The target is an invasion associated locus B family protein from Paracoccaceae, or possibly one domain of it. The binding site is a broad surface of β-strands and their adjoining loops, with exposed aromatic and charged side chains.

Target sequence: MRRWILSTILVLSSFSQVFAGYEDTLLFSKGYWTVELTYNTDENSYWCSAKTANRRGQEFSVTAFENGTIVVFIFDNRWSLAKRPVRFLIDIDYSRWQIDGTADNIAVSIALSNNEKAGKFITELAQGSAVALFNMEERRLATFSLKGSRAALTELIDCWRKISVTDPFRTSTDPF

Starting 64-residue minibinder: MTRSARRRDREELRELAEEEAVPAYDDLDETEDGRPFRRRRRSHIRYYARNGFADALSRLEPID

Here is the predicted structure of the unmutated complex.
Amino acid sequence: MRRWILSTILVLSSFSQVFAGYEDTLLFSKGYWTVELTYNTDENSYWCSAKTANRRGQEFSVTAFENGTIVVFIFDNRWSLAKRPVRFLIDIDYSRWQIDGTADNIAVSIALSNNEKAGKFITELAQGSAVALFNMEERRLATFSLKGSRAALTELIDCWRKISVTDPFRTSTDPF
Amino acid sequence: MTRSARRRDREELRELAEEEAVPAYDDLDETEDGRPFRRRRRSHIRYYARNGFADALSRLEPID
């Protein structure tokens, strides 16, 4: 092998390096939904996010972190929320959910536990047509299309399994 | 009788969601009033990943 081939490879590697801390990779796009993998270069950590937006500058996302935590975010750029517990309503088609979640700045969030209700909630998001956020006075605050959500949430789970499998000490030390 | 109003609102939800949706892979809006709206696909999640939004589990209760 000649030395000039190695030199060319090194130059291309230099152009791809980013010290900005985050690298996003688009994995999937269908309908109104996308799935992205994010790598935090500073912390060497990953998350996957399935998300959609609307014309009002709002975004709905389901984000899976490599530690197994799944968080649903609803963002609105006009919000300025003190960090606090908050109660709100989520409608998925004809189903209604009362949520005790968290508000902070431009977001409300739903940190999902590993239980049957969380599983049902995600299943409804995958199978539904629309999702809406209401306050406790039943005033609608946000609306998003779920067209493409089933495929996006499937890709999210596939992405999440890949980043979670990078934990090397689970089964390799105990094959039984 | 809020049930009738709530049922009507839910039946309209799908149409409203479709009206407000934006295409998933459309990074430029070319409503040709000149400037495409910039890609602010930058992840809001980065901020919340650092600030511990996942510290407290939420309670979810179906009410229908």
């Amino acid at each position: 092998m000649r030395r000039w081939i190695l030199s060319t490879i090194l130059v291309l590697s230099s152009f791809s390096q980013v010290f900005a801390g985050y690298e996003d990779t688009l994995l999937f796009s269908k309908g109104y939904w996308t799935v992205e993998l994010t790598y935090n270069t500073d912390e060497n950590s990953y998350w996957c996010s399935a998300k959609t937006a609307n014309r009002r500058g709002q975004e709905f996302s389901v984000t899976a972190f490599e530690n197994g935590t799944i968080v649903v975010f609803i963002f609105d750029n006009r919000w300025s929320l003190a960090k606090r517990p908050v109660r709100f309503l989520i409608d998925i088609d004809y189903s209604r959910w009362q949520i005790d979640g968290t508000a902070d700045n431009i977001a409300v969030s739903i940190a999902l536990s590993n239980n049957e209700k969380a599983g049902k909630f995600i299943t409804e998001l995958a199978q539904g047509s629309a999702v809406a956020l209401f306050n406790m006075e039943e005033r609608r605050l946000a609306t998003f299309s779920l067209k493409g959500s089933r495929a996006a949430l499937t890709e999210l789970i596939d992405c999440w399994r890949k980043i979670s499998v990078t934990d090397p000490f689970r089964t390799s030390t105990d094959p039984f | 009788m809020t049930r009738s109003a709530r049922r009507r609102d839910r039946e309209e939800l799908r149409e409203l969601a479709e009206e407000e949706a934006v295409p998933a892979y459309d990074d430029l809006d070319e409503t040709e009033d000149g400037r495409p709206f910039r890609r602010r696909r930058r992840s809001h999640i980065r901020y919340y990943a650092r600030n511990g939004f996942a510290d407290a589990l939420s309670r979810l209760e179906p009410i229908d």

The binder's first helix lies across target Tyr94, Ala130 and Thr143, its third helix covers target Trp47, Phe65, Phe73 and Phe75, and its C-terminal strand pairs with target residues 96 to 100. All structures and all shifts in binding described here come from computation, not experiment. Each step changes the template, the best design up to that point.

## Step 1: Asp9Ile and Leu60Pro

Predicted binding is reduced. Binder position 9, in the first helix, makes no lasting contact either way. In the C-terminal strand, Leu60 fills a hydrophobic patch of target Trp97, Ile99, Ile110, Leu112 and Phe121; proline keeps most of these but trades Ile110 for Ala118. Proline's constrained backbone may suit a strand poorly, although its effect is not isolated.

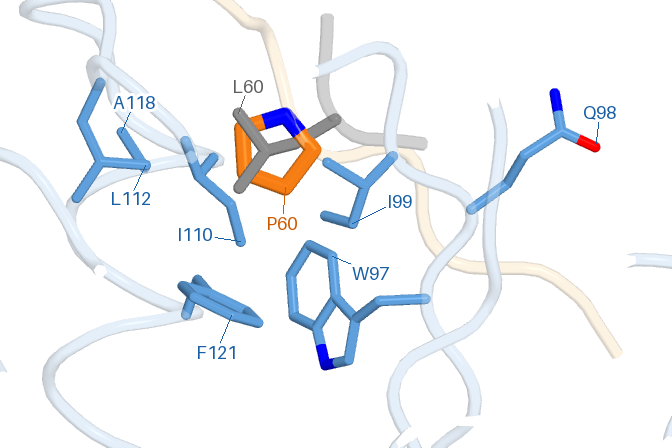
Leu60Pro near target Trp97, Ile99, Ile110 and Phe121, with the old side chain gray, the new one orange and target residues blue. These views use one predicted model apiece and draw its polar contacts as dashes; the description keeps to bonds found in a majority of the models.

## Step 2: Ile45Val and Arg59Glu

The pair scores level with the template and is not kept. In the third helix, the shorter valine still reaches target Trp47, Phe73 and Phe75 but loses Thr63 and Phe65. Glu59 stops packing against target Asp100 yet retains the backbone hydrogen bond to it, which may explain why the charge reversal is tolerated.

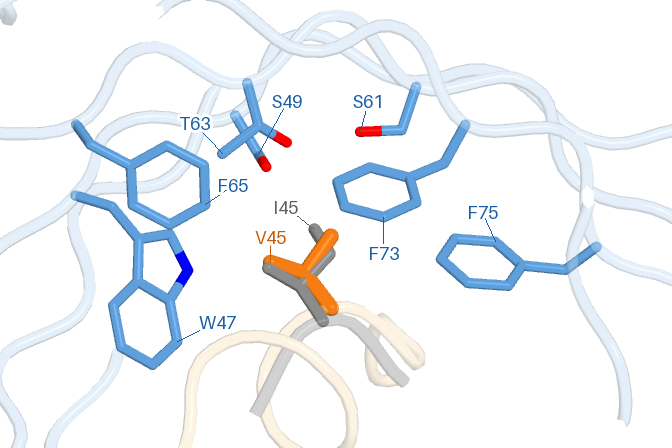
Ile45Val among target Trp47, Thr63, Phe65, Phe73 and Phe75.

## Step 3: Arg14Phe and Val22Arg

Predicted binding is essentially unchanged, and the template stays. Phe14 extends a first-helix contact with target Ser129 to Asp93, Tyr94 and Ala130. In the following loop, Arg22 remains against target Asn54 and Arg55 but exchanges valine's packing on Ala53 for a backbone hydrogen bond. The added contacts bring no net gain.

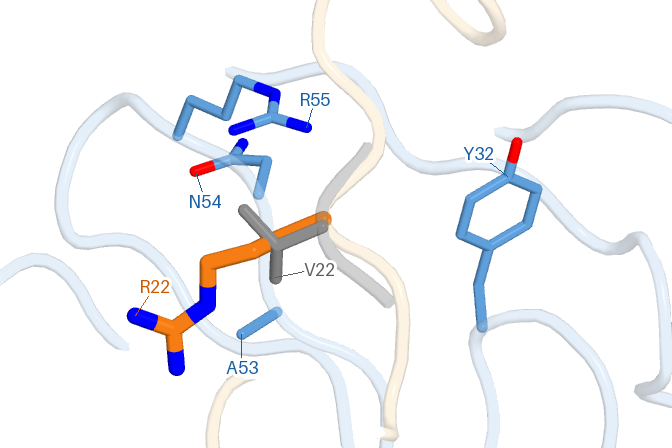
Val22Arg beside target Ala53, Asn54 and Arg55.

## Step 4: Arg8Tyr and Asp27Gln

This design comes out ahead in the prediction and becomes the template. Neither original residue holds a stable contact. Tyr8, in the first helix, now lies against target Phe134 and Arg140. Gln27, in the second, hydrogen bonds to the backbone of target Tyr32 and Ala53 and packs against Thr52 and Ala53. Glutamine is longer than aspartate and can donate hydrogen bonds, which plausibly helps, but either change could account for the gain.

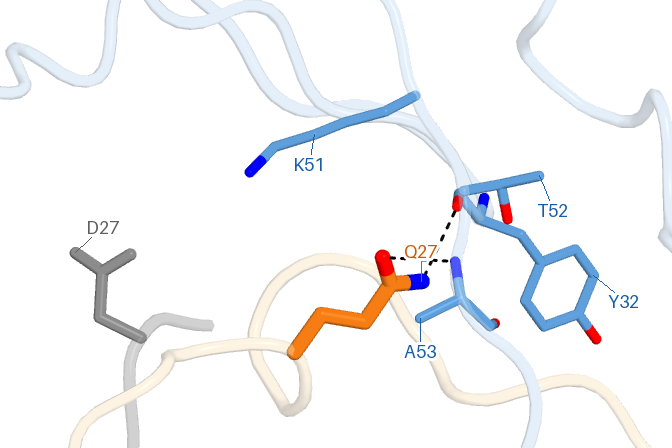
Asp27Gln near target Tyr32, Thr52 and Ala53, with the old binder superimposed on the new pose.

## Step 5: Leu16Phe and Arg46Gln

The prediction shows no appreciable difference, so neither is retained. Phe16 rests on target Arg140 and Thr143, which leucine only grazes. In the third helix, Gln46 replaces a hydrogen bond to target Tyr22 with bonds to Asn40 and Glu43, staying against Trp47. Elsewhere, binder Glu20 loses a salt bridge to target Arg140; gains and losses may cancel.

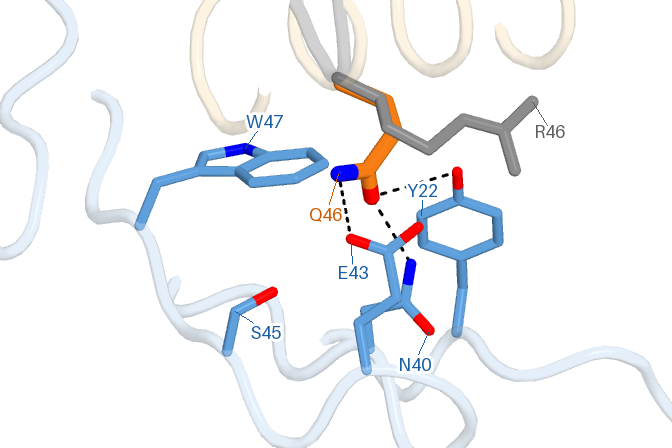
Arg46Gln among target Tyr22, Asn40, Glu43 and Trp47.

## Step 6: Arg41Val and Arg42Trp

By the score this variant ties with the template, which is kept. Both changes remove third-helix salt bridges, from Arg41 to target Glu59 and from Arg42 to target Asp24. Val41 still touches target Phe75 and removes a positive charge near Lys51, while Trp42 spreads over target Phe19, Tyr22, Asp24, Thr38 and Trp47. Broader packing may compensate for the lost charge pairs.

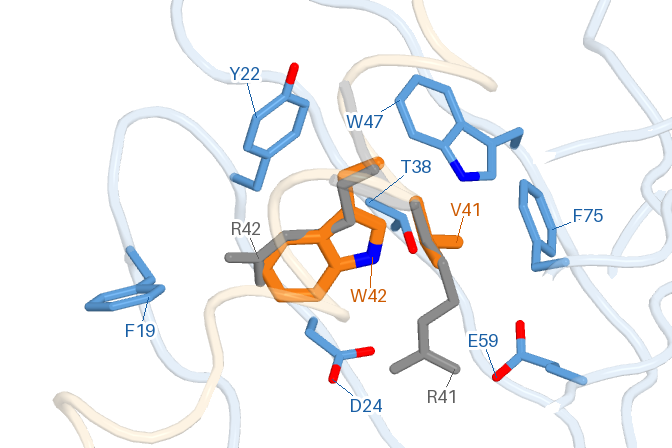
Arg41Val and Arg42Trp with target Phe19, Tyr22, Asp24, Trp47, Glu59 and Phe75.

## Step 7: Val22Ile and Phe37Ser

Predicted binding is improved, and both changes are carried forward. The larger Ile22 adds target Ala53 to valine's contacts with Asn54 and Arg55. Ser37, in the loop before the third helix, gives up all of phenylalanine's packing on target Gly57, Phe75, Asp76, Asn77 and Ile106. Meanwhile, binder Ala24 gains target Lys30 and Trp33, and binder Glu30 forms a salt bridge with target Lys51. Removing the ring may let this segment settle better, though the two changes cannot be separated.

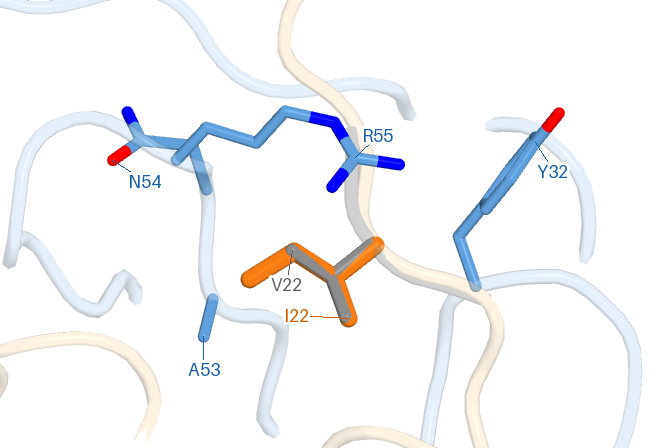
Val22Ile beside target Ala53, Asn54 and Arg55.

## Step 8: Arg35Phe and Pro62Gln

The design falls far behind in the prediction and is discarded. In the central loop, Phe35 keeps arginine's contact with target Ala53 but cannot form its salt bridge to Glu59. In the terminal strand, Gln62 loses proline's packing on target Trp97 and Lys117. The bridge from binder Glu30 to target Lys51 also disappears, so damage at either site could be responsible.

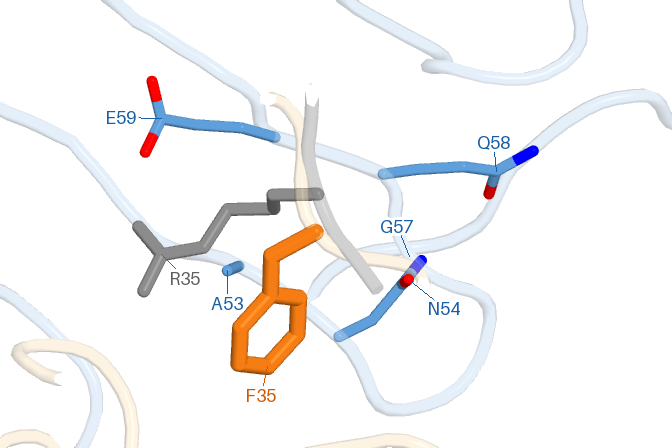
Arg35Phe near target Ala53, Gly57 and Glu59.

## Step 9: Arg6Glu and Arg35His

This pair is inferior by the score, and the template stands. Near the N-terminus, Glu6 removes a like-charge approach to target Arg96 but also loses the packing against it. His35 only brushes target Asn77, leaving Ala53 and Glu59. Shorter and mostly uncharged, histidine is probably a poor substitute for arginine's salt bridge.

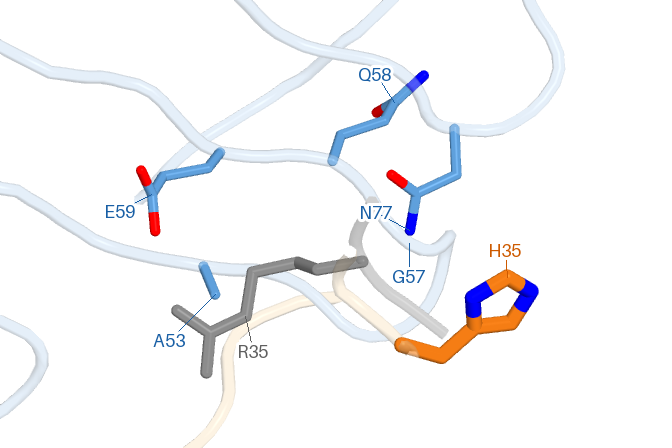
Arg35His near target Ala53, Glu59 and Asn77.

## Step 10: Arg40Lys and Arg50Lys

Predicted binding drops, and both arginines stay. These third-helix changes preserve charge, yet the binder shifts on the target. Position 40 moves from target Ile106 to Tyr22, and Lys50 touches target Phe65 instead of forming a salt bridge with Glu43. Arginine's reach and flat guanidinium group may matter beyond its charge.

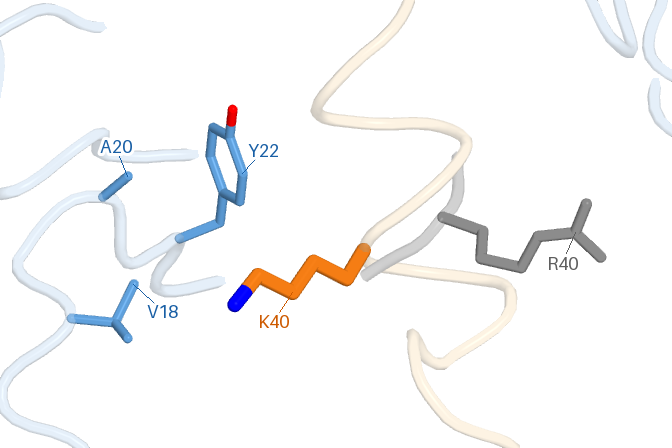
Arg40Lys near target Val18, Ala20 and Tyr22, with the old binder superimposed on the new pose.

## Step 11: Arg14Tyr and Arg35Gln

The variant comes out behind in the prediction and is set aside. Tyr14 touches target Ser129 as arginine does, whereas Gln35 holds no lasting contact. The binder moves, and its Ile22 loses target Ala53. Since an aromatic residue at 14 is tolerated in step 3, the missing bridge to target Glu59 is the likelier cause.

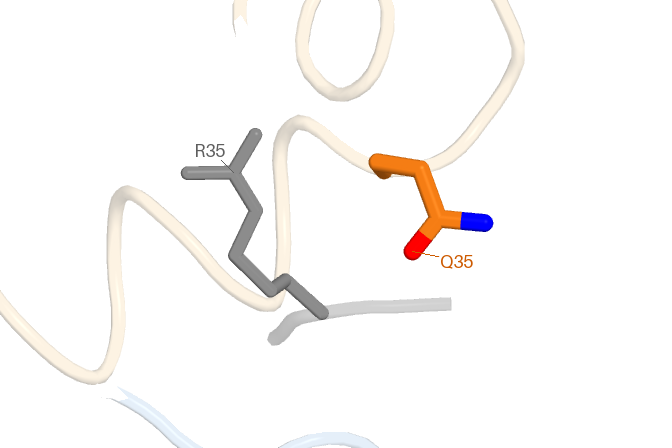
Arg35Gln, with the old binder superimposed on the new pose and no target residue near enough to draw.

## Step 12: Glu20Gln and Asp33Phe

The template remains superior by the score. At the end of the first helix, Gln20 keeps the backbone hydrogen bond to target Arg55 and the packing on Arg56, but being neutral it loses the Arg56 salt bridge. Phe33 finds no partner where the loop aspartate lightly touches target Ala53, Asn54 and Gly57. The pose also shifts; the lost charge pair and an unpartnered ring may both contribute.

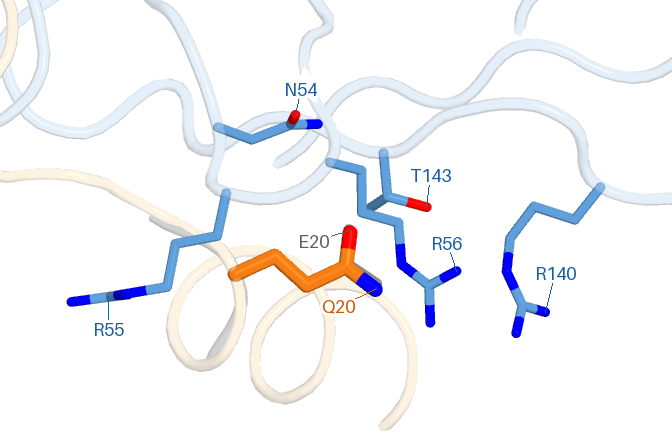
Glu20Gln beside target Arg55 and Arg56.

## Step 13: Tyr25Thr and Ser58Asn

Predicted binding weakens, so the pair is dropped. Second-helix position 25 only skims target Ser29 with either residue. Just before the terminal strand, Ser58 hydrogen bonds to the backbone of target Asp100 and Ala111, pairs its own backbone with Ala111 and packs against Ile110 and Ala111. Asn58 retains only the packing on Ala111, suggesting that it is too large for this junction.

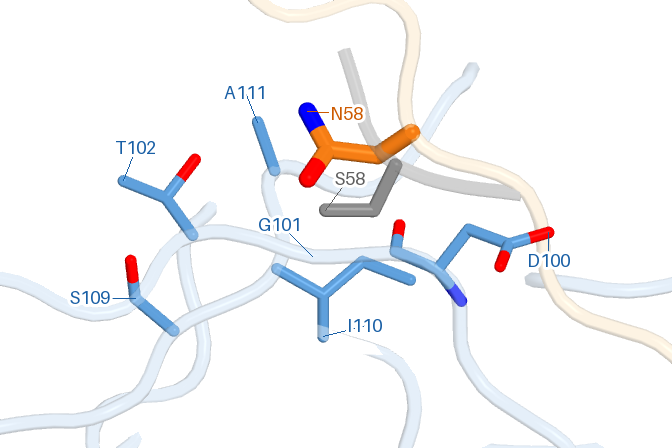
Ser58Asn near target Asp100, Ile110 and Ala111.

## Step 14: Arg35Leu and Ala49His

The result is markedly inferior by the score and is not adopted. Leu35 touches target Ala53 but offers Glu59 no charge partner. In the third helix, Ala49 sits against target Trp47 and Phe65; histidine loses Trp47 and meets Ser45 instead. A bulkier, polar residue may fit this aromatic surface poorly, compounding the lost salt bridge.

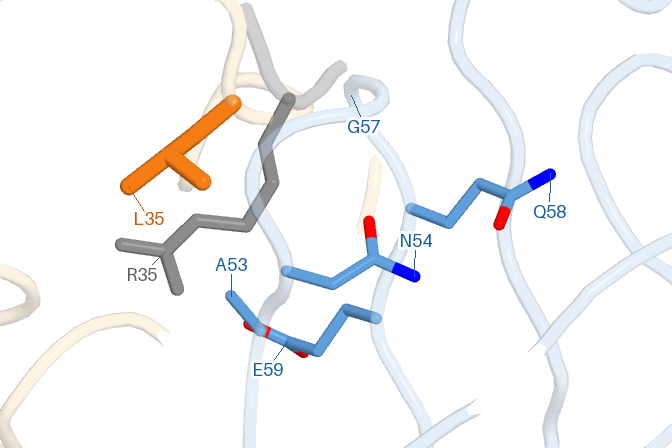
Arg35Leu near target Ala53, Gly57 and Glu59.

## Step 15: Glu61Arg and Pro62Leu

Predicted binding is sharply reduced, leaving the template in place. Arg61 preserves strand pairing with target Gln98 but loses the salt bridge to target Lys117. Leu62 stays on target Trp97 while exchanging Lys117 for Lys120. Both positions thus release Lys117, which probably loosens the binder's tail.

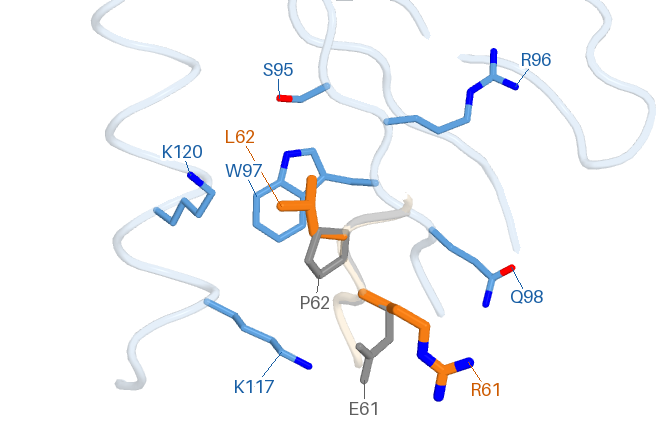
Glu61Arg and Pro62Leu near target Trp97, Gln98, Lys117 and Lys120.

## Step 16: Ser58Ala and Leu60Ile

The prediction is about even, and the template is retained. Ala58 loses serine's side-chain hydrogen bonds but, unlike asparagine, keeps the backbone pairing with target Ala111 and the contact with Ile110. Small size therefore seems more important than the hydroxyl. Ile60 covers most of the hydrophobic patch, trading target Ile110 for Lys117. Because proline also loses Ile110, that contact alone is unlikely to explain step 1.

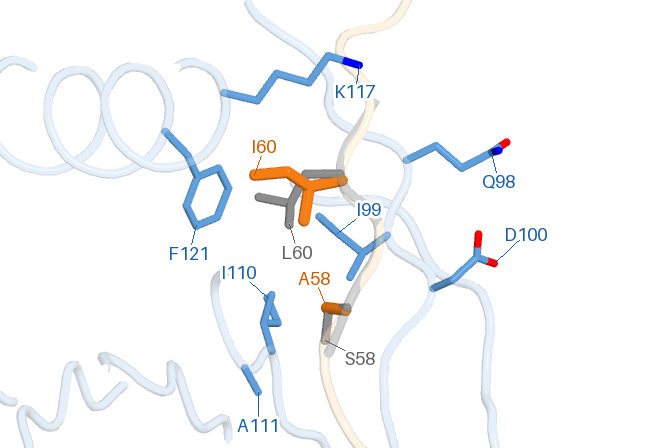
Ser58Ala and Leu60Ile near target Ile99, Asp100, Ile110, Ala111 and Phe121.

## The resulting design and its interface

The best design is that of step 7, carrying Arg8Tyr, Val22Ile, Asp27Gln and Phe37Ser. It comes out far ahead of the start in the prediction, with a confidently modelled interface, although Tyr8 no longer makes a stable contact.

Final sequence: MTRSARRYDREELRELAEEEAIPAYDQLDETEDGRPSRRRRRSHIRYYARNGFADALSRLEPID

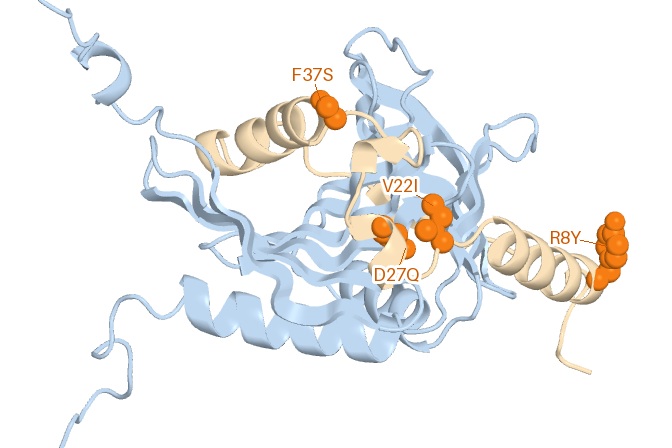
The final complex, with the target pale blue, the binder pale orange and side chains differing from the start as orange spheres.

The predictions, all from paired changes, favor a binder that covers two hydrophobic patches. Binder Ile45, Tyr48 and Ala49 lie on the surface formed by target Trp47, Phe65 and Phe73, with valine tolerated at 45. At the second patch, around target Trp97 and Phe121, they favor leucine or isoleucine at binder position 60, a small residue at 58, proline at 62 and intact strand pairing. The central segment scores best with Ile22 and Gln27 against target Ala53 and serine at 37.

The favored charge pairs join binder Glu20, Glu30, Arg35, Arg50 and Glu61 to target Arg56, Lys51, Glu59, Glu43 and Lys117, respectively. Every design replacing Arg35 or Pro62 comes out behind. The predictions also argue against proline at 60, larger residues at 49 or 58, and exchanging arginines 40 and 50 for lysine, while extra aromatic packing at 14, 16 or 42 brings no net gain.